Substitutions in a minibinder against a bacterial TIR domain-containing protein

Target sequence: MMCVGENNLKVFISHYQDDSDIAGQVQHFLKAYHVDAYLDVLDKTLTGDGEALTAHLKAEMNKCTDLLVVVSIGTYQSSWVPFEIGMAAHKDLPTVTYLAQNVRLPEYLDFWPRIRYLEQLRFYVEERRSHERKMKMANESRCYSGVFRMDSVPTTEDFYSDLKRRLIMGR

Starting minibinder: SVLEEGIRLRKLMFEDSPAIQKLLEALEEGVPLEEAERRAKEEARRNGESGDIVFKFLLEHYKIMKRQSQ

The two are predicted to dock like this:
Amino acid sequence: MMCVGENNLKVFISHYQDDSDIAGQVQHFLKAYHVDAYLDVLDKTLTGDGEALTAHLKAEMNKCTDLLVVVSIGTYQSSWVPFEIGMAAHKDLPTVTYLAQNVRLPEYLDFWPRIRYLEQLRFYVEERRSHERKMKMANESRCYSGVFRMDSVPTTEDFYSDLKRRLIMGR
Amino acid sequence: SVLEEGIRLRKLMFEDSPAIQKLLEALEEGVPLEEAERRAKEEARRNGESGDIVFKFLLEHYKIMKRQSQ
Repeated sequence: MMCVGENNLKVFISHYQDDSDIAGQVQHFLKAYHVDAYLDVLDKTLTGDGEALTAHLKAEMNKCTDLLVVVSIGTYQSSWVPFEIGMAAHKDLPTVTYLAQNVRLPEYLDFWPRIRYLEQLRFYVEERRSHERKMKMANESRCYSGVFRMDSVPTTEDFYSDLKRRLIMGR
Repeated sequence: SVLEEGIRLRKLMFEDSPAIQKLLEALEEGVPLEEAERRAKEEARRNGESGDIVFKFLLEHYKIMKRQSQ
């Protein structure tokens, strides 16, 4: 069962340079659960060509199925965090945050699930795979049956609600 | 300016979204933020985009850039 779903997920892990150790731990955890993970180690403090960075982010994010943003006090104050999350939201890419520190976040980030501990990544992987299976089944039903039911298709918001519930409940 | 360059990069990043282009154009014109968001939401409805969350993020980031440029 786990082997069937492991090659469908690729998580773009975005982080500020000071958070590279935590980002690496997140990547290691995801790979142990057979989820591919790409670390974006680019320095977000551009030295002159925002066009090149923008094009790079678009290209690499297009190769991934999910966005995970490592957030700390330094990262959160960065001009790039809202940029990356906005891009993912525009593409309806499942998005989560990993809080590297005990920081207070603005309310506008409440929409996305917040992961605080490595162990909670298990909930993320399990719920994401469940969502992926539901998406796949819904798509196949529309193709074969000829009956079209748009309101029965799982949404990214359904995934967020399910994951948030598990993160709160701890199970 | 930093604000102008920030808007330019967002226009490039979101070149495939007429609604986000409307938001960014309104911000360039100095339109109040609530009105800029209203225009973007109307355009999104017109063309079937889903953009409410991304508009909120772009507006919050714009406020941050504006404070930093003072």

All structures here are computed rather than measured, as is every verdict on whether a change strengthens binding, weakens it or leaves it alone.

1. What do R10E and F57W do to the starting design? The pair is predicted to be tolerated, with little change either way. In the binder's first helix, position 10 lies against the target's F83 as either arginine or glutamate. In the fourth helix, the larger W57 keeps the target's P82, I85 and Y108, trades W112 for G86 and hydrogen bonds to the backbone of P82. The binder's H61 also reaches target F83. These additions bring no clear benefit, so the starting sequence remains the working design.

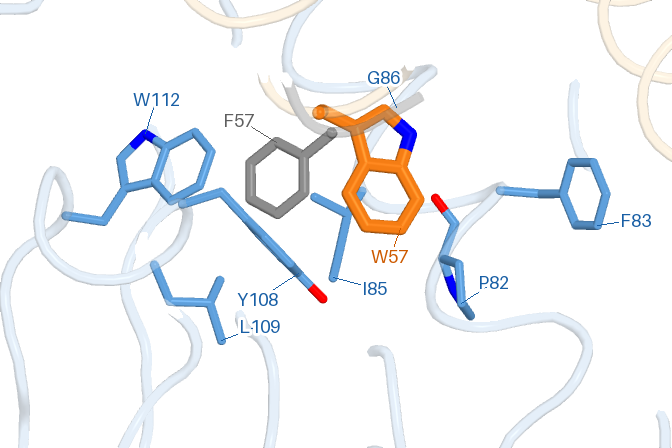
F57W among the target's P82, I85, G86, Y108 and W112, with the old side chain in gray, the new one in orange and target residues in blue. Dashes in these pictures mark polar contacts in a single prediction; a bond that most other predictions lack is treated as absent in the text.

2. How does the binder respond to I53L and H61S, both in the fourth helix? The modelled interaction gets stronger. L53 stays against the target's W112 but lets go of F111. S61 keeps histidine's contact with target P82 and adds a hydrogen bond to the backbone of S79. In the first helix, R10 also bonds to that backbone, while M13 gains the target's K58 and F14 its F83. A small polar residue at 61 may let both helices settle closer, though the effects of the two substitutions cannot be separated. Both enter the working design.

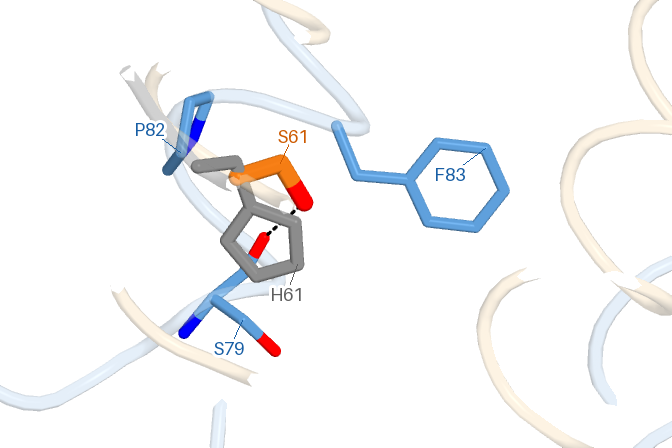
H61S beside the target's S79, P82 and F83.

3. What follows from M13F and V54L? Predicted affinity is lower. In the first helix, F13 retains methionine's contacts with the target's T54, K58, F83 and M87, and its backbone hydrogen bonds to K58. In the fourth, L54 keeps target H90 but shifts from A89 to G86. Meanwhile the binder's F14 loses target G86, F57 loses A89, and D16 loses its hydrogen bond to H90. The bulkier side chains may be displacing their neighbours, and neither is kept.

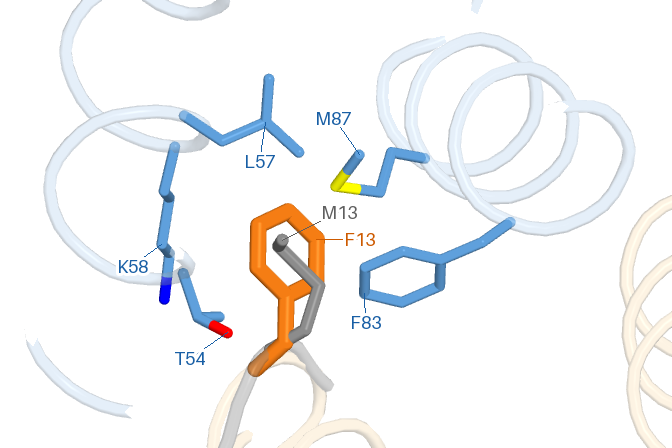
M13F among the target's T54, L57, K58, F83 and M87.

4. How do R10I and I64Y fare? They are predicted to be severely damaging, and the binder no longer has a reliable placement on the target. In the working design, R10 touches the target's F83 and bonds to the S79 backbone, while I64, late in the fourth helix, rests against S78, S79 and P82. Isoleucine cannot make that side-chain hydrogen bond, and tyrosine may be too large for the space at 64, but these are only inferences. The pair is dropped.

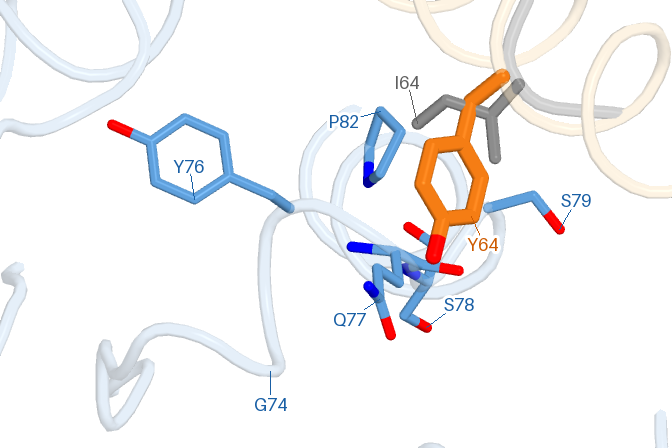
I64Y near the target's Q77, S78, S79 and P82, with the variant laid onto the earlier design's pose.

5. What happens when the fourth helix takes E60Q, I64R and Q68H? The modelled interaction gets weaker, and the binder's position becomes too uncertain to assign new contacts. The original E60 lies against the target's Y108, I64 covers S78, S79 and P82, and Q68 hydrogen bonds to the backbone of Q77. A long, charged arginine may be a poor substitute for compact isoleucine, and histidine may not reach as glutamine does. The working design is unchanged.

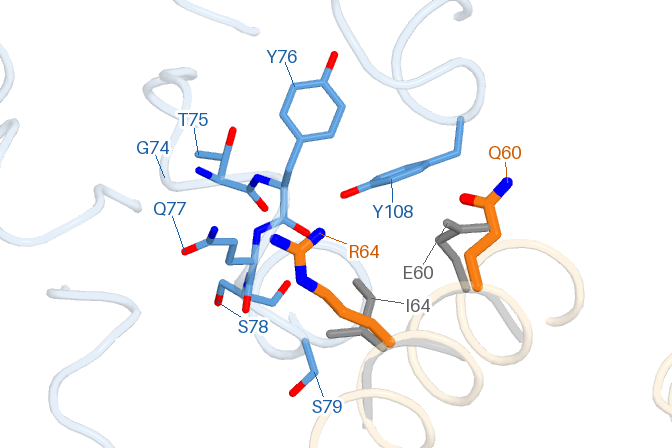
I64R and E60Q near the target's Y76, Q77, S78, S79 and Y108, with the variant laid onto the earlier design's pose.

6. What is the effect of E15L and S17E, in the loop after the first helix? Together they are predicted to be damaging. Leucine gives up E15's salt bridge to the target's K58 and finds no lasting partner. E17 touches and hydrogen bonds to target H90, which serine only grazed, but the binder's D16 loses its own bond to that histidine. The binder's F14 also loses target G86, and V54 moves from A89 to G86. The new hydrogen bond seems to replace an existing one, and the working design keeps its loop.

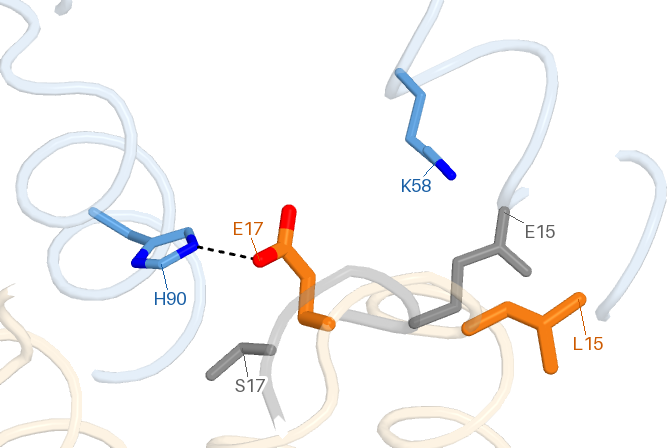
S17E and E15L with the target's K58 and H90.

7. What comes of E60R and I64K? Predicted affinity is lower, with no dependable binding arrangement. Both place long, positive side chains on the fourth helix, where E60 met the target's Y108 and I64 met S78, S79 and P82. As in step 5, a charged residue at 64 may suit this uncharged patch poorly, although position 60 changes in both steps too. Neither substitution is retained.

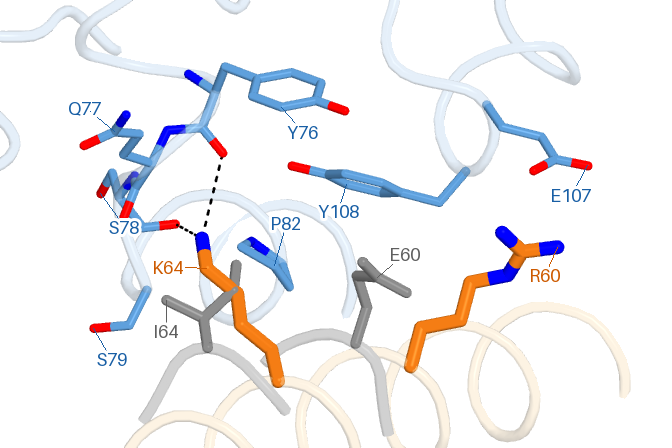
I64K and E60R near the target's S78, S79, P82, E107 and Y108.

8. Where do S17T, F57M and I64N lead? The modelled interaction gets much weaker, and where the binder sits is left unresolved. S17, in the loop, only brushed the target's H90, but F57 spanned P82, I85, G86, A89, Y108 and W112. Methionine removes that aromatic ring while asparagine makes position 64 polar. Replacing I64 is the feature shared with steps 4, 5 and 7, which makes it a suspect without isolating it. All three substitutions are discarded.

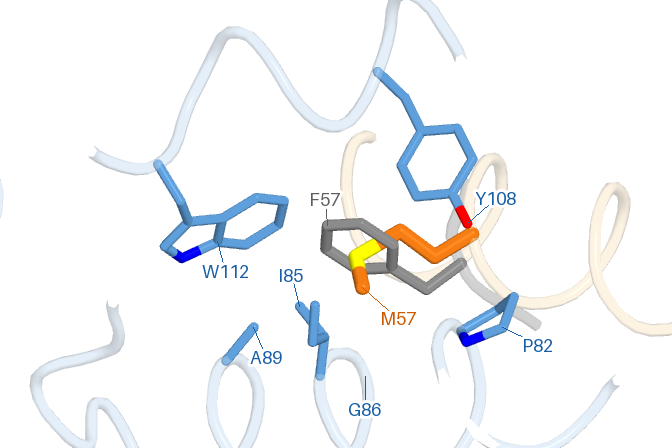
F57M among the target's P82, I85, G86, A89, Y108 and W112.

9. What about M65S and R67L, near the end of the fourth helix? These are predicted to be damaging. Position 65 only skims the target's S79 as either methionine or serine, and neither residue at 67 holds a consistent target contact. Farther away, the binder's R10 loses its hydrogen bond to the S79 backbone. The local contacts do not explain the result, and the working design stays as it is.

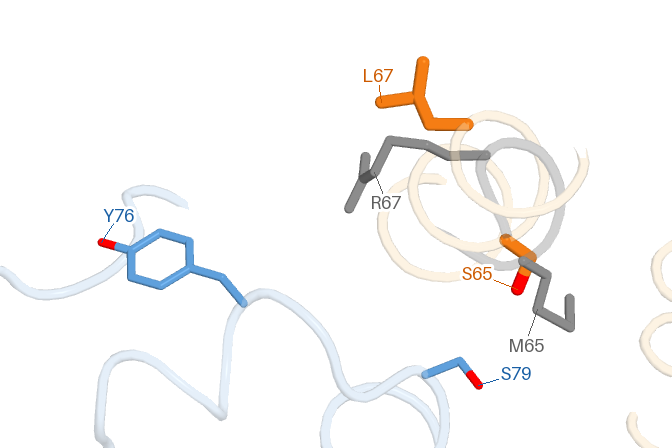
M65S and R67L near the target's Y76 and S79.

10. How do M13L and L33V affect the complex? The modelled interaction gets weaker. L13 keeps the target's K58, F83 and M87 but no longer reaches T54, and the binder's F14 loses target F83. Position 33, in the third helix, has no stable target contact before or after. Taken with step 3, this suggests that unbranched, flexible methionine fits position 13 better than leucine or phenylalanine, though neither is tested alone. The pair is set aside.

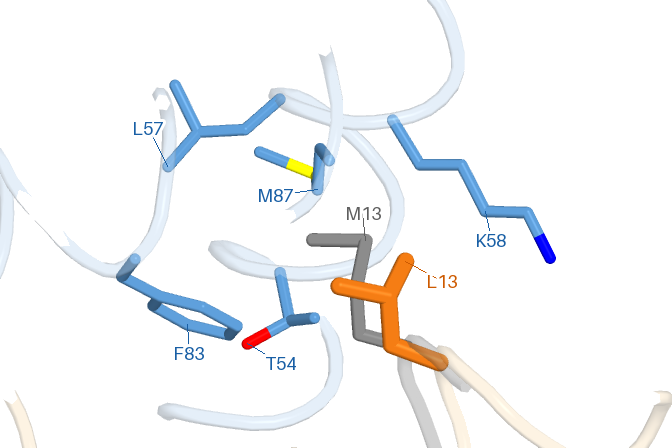
M13L among the target's T54, L57, K58, F83 and M87.

11. What results from L9I, R10K and E60D? Predicted affinity is far lower, and the model cannot place the binder with confidence. L9 lay against the target's G50 and E51, R10 against F83 and the S79 backbone, and E60 against Y108. Each substitution preserves charge or hydrophobicity while altering shape or reach, so chemical similarity is no guarantee of a similar prediction. The cause cannot be singled out, and none is kept.

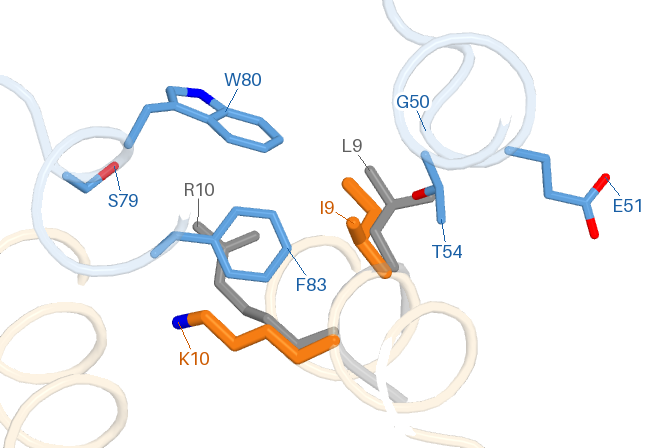
L9I and R10K near the target's G50, E51, S79, W80 and F83.

12. What does the loop make of E15D and D16R? The modelled interaction gets weaker, leaving no trustworthy picture of the complex. E15 formed a salt bridge with the target's K58, and D16 hydrogen bonded to H90. Aspartate shortens the reach at 15, while arginine reverses the charge at 16 and cannot accept a hydrogen bond through its side chain as aspartate can. The working design takes neither.

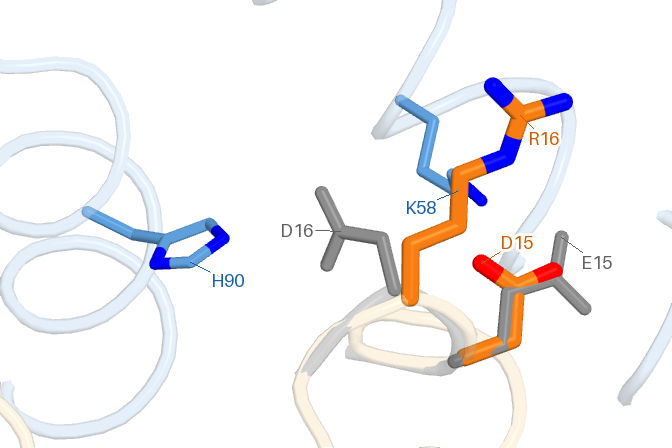
E15D and D16R with the target's K58 and H90.

13. What happens with E15D and F57A? The pair is predicted to be strongly advantageous. D15 gives up the salt bridge to the target's K58. A57 keeps only target I85, shedding phenylalanine's contacts with P82, G86, A89, Y108 and W112, and the binder's I64 loses P82 as well. Lost contacts alone do not explain the gain. Perhaps a small residue lets the fourth helix sit more comfortably, although E15D may contribute. The result also points to D16R as the likelier problem in step 12. Both substitutions join the working design.

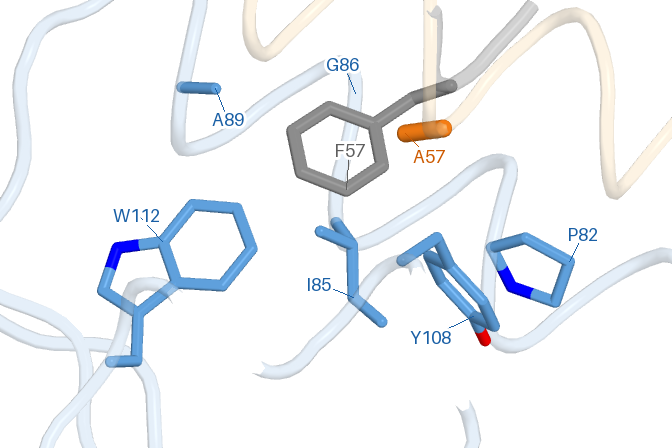
F57A among the target's P82, I85, G86, A89, Y108 and W112.

14. How do R10M, L12I and E60A perform? Predicted affinity is higher. In the first helix, M10 keeps the target's F83 but gives up the hydrogen bond to S79, and I12 only grazes E51, which leucine contacted more fully. In the fourth, A60 keeps target Y108 and releases P82, while the binder's K56 gains Y108. Removing charges beside the target's aromatic rings may help, though no single substitution can take the credit. All three are carried forward.

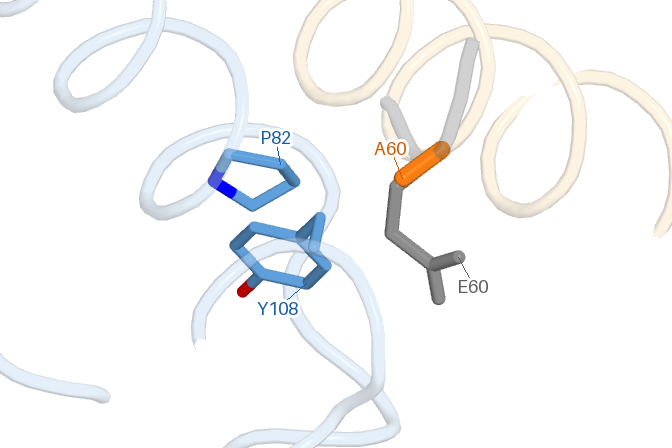
E60A beside the target's P82 and Y108.

15. What is the outcome of S17Y, I20L and A60E? They are predicted to be damaging. Y17 lies against the target's H90, but L20, in the second helix, loses isoleucine's contact with it. Glutamate at 60 regains target P82 alongside Y108, while the binder's K56 loses Y108, V54 loses G86, and L58 gains F83. Contact between binder K56 and target Y108 thus comes and goes with A60, suggesting that alanine leaves it room. The working design is not altered.

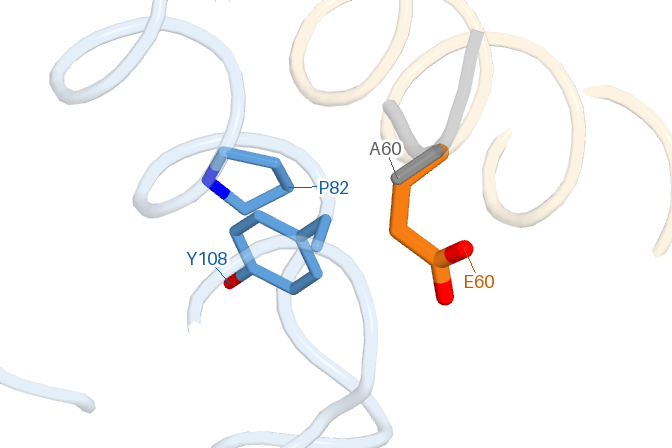
A60E beside the target's P82 and Y108.

16. What do L53F, A57I and L58D do in the fourth helix? The modelled interaction gets much weaker. F53 keeps the target's F111 but loses W112. I57 extends beyond target I85 to P82, G86, Y108 and W112, while D58 loses leucine's light touch on F83 and G86. The binder's L9 gains target W80 and M65 gains S79, but I20 loses H90. Renewed crowding at 57, or a charge at a previously hydrophobic position, could outweigh the added contacts. None is adopted.

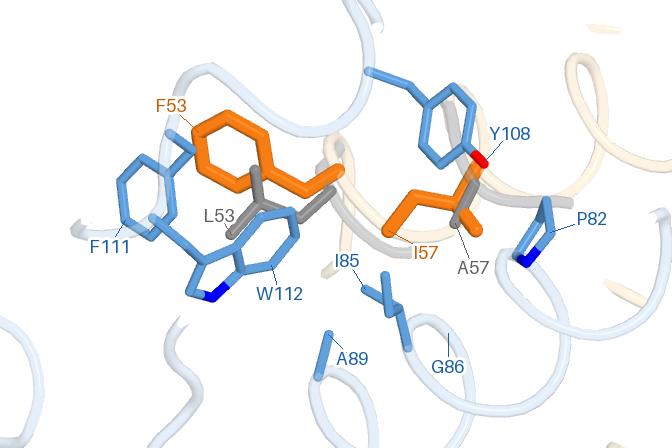
A57I and L53F near the target's P82, I85, G86, Y108, F111 and W112.

The best design comes from step 14 and carries R10M, L12I, E15D, I53L, F57A, E60A and H61S. Its modelled interface is confident, and its predicted affinity is far higher than that of the starting design.

Final sequence: SVLEEGIRLMKIMFDDSPAIQKLLEALEEGVPLEEAERRAKEEARRNGESGDLVFKALLASYKIMKRQSQ

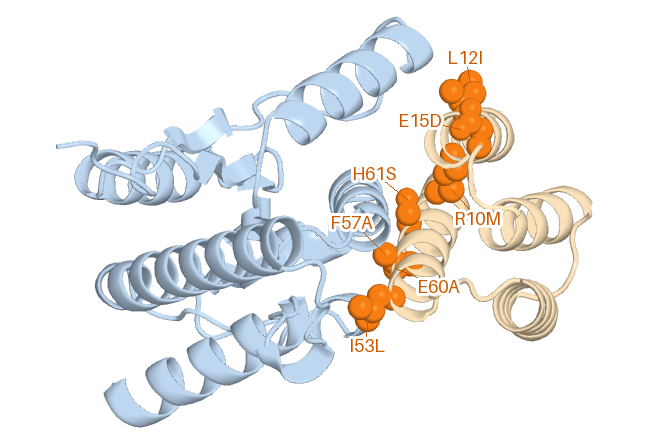
The whole final complex, with the target in pale blue, the binder in pale orange and side chains that differ from the start as orange spheres.

For this target, the predictions favor a largely hydrophobic face built from the binder's first and fourth helices. In the first, M10, M13 and F14 gather around the target's F83, with M13 and F14 also covering M87, while L9 meets G50 and R8 forms a salt bridge with E51. The target's H90 takes a hydrogen bond from binder D16 and nonpolar contacts from F14, I20 and V54. The salt bridge from position 15 to target K58 appears dispensable.

Along the fourth helix, the predictions favor leucine at 53 against the target's F111 and W112, followed by small side chains: A57 facing I85, A60 beside Y108, and S61 bonding to the S79 backbone. Binder K56 also meets target Y108, I64 rests on S78 and S79, and R67 and Q68 hydrogen bond to the backbones of Y76 and Q77.

The predictions argue against replacing the binder's M13 or I64, disturbing D16's hydrogen bond, or restoring bulk at 57 and 60 merely to add contacts. Since every step combines substitutions, each of these preferences is an inference.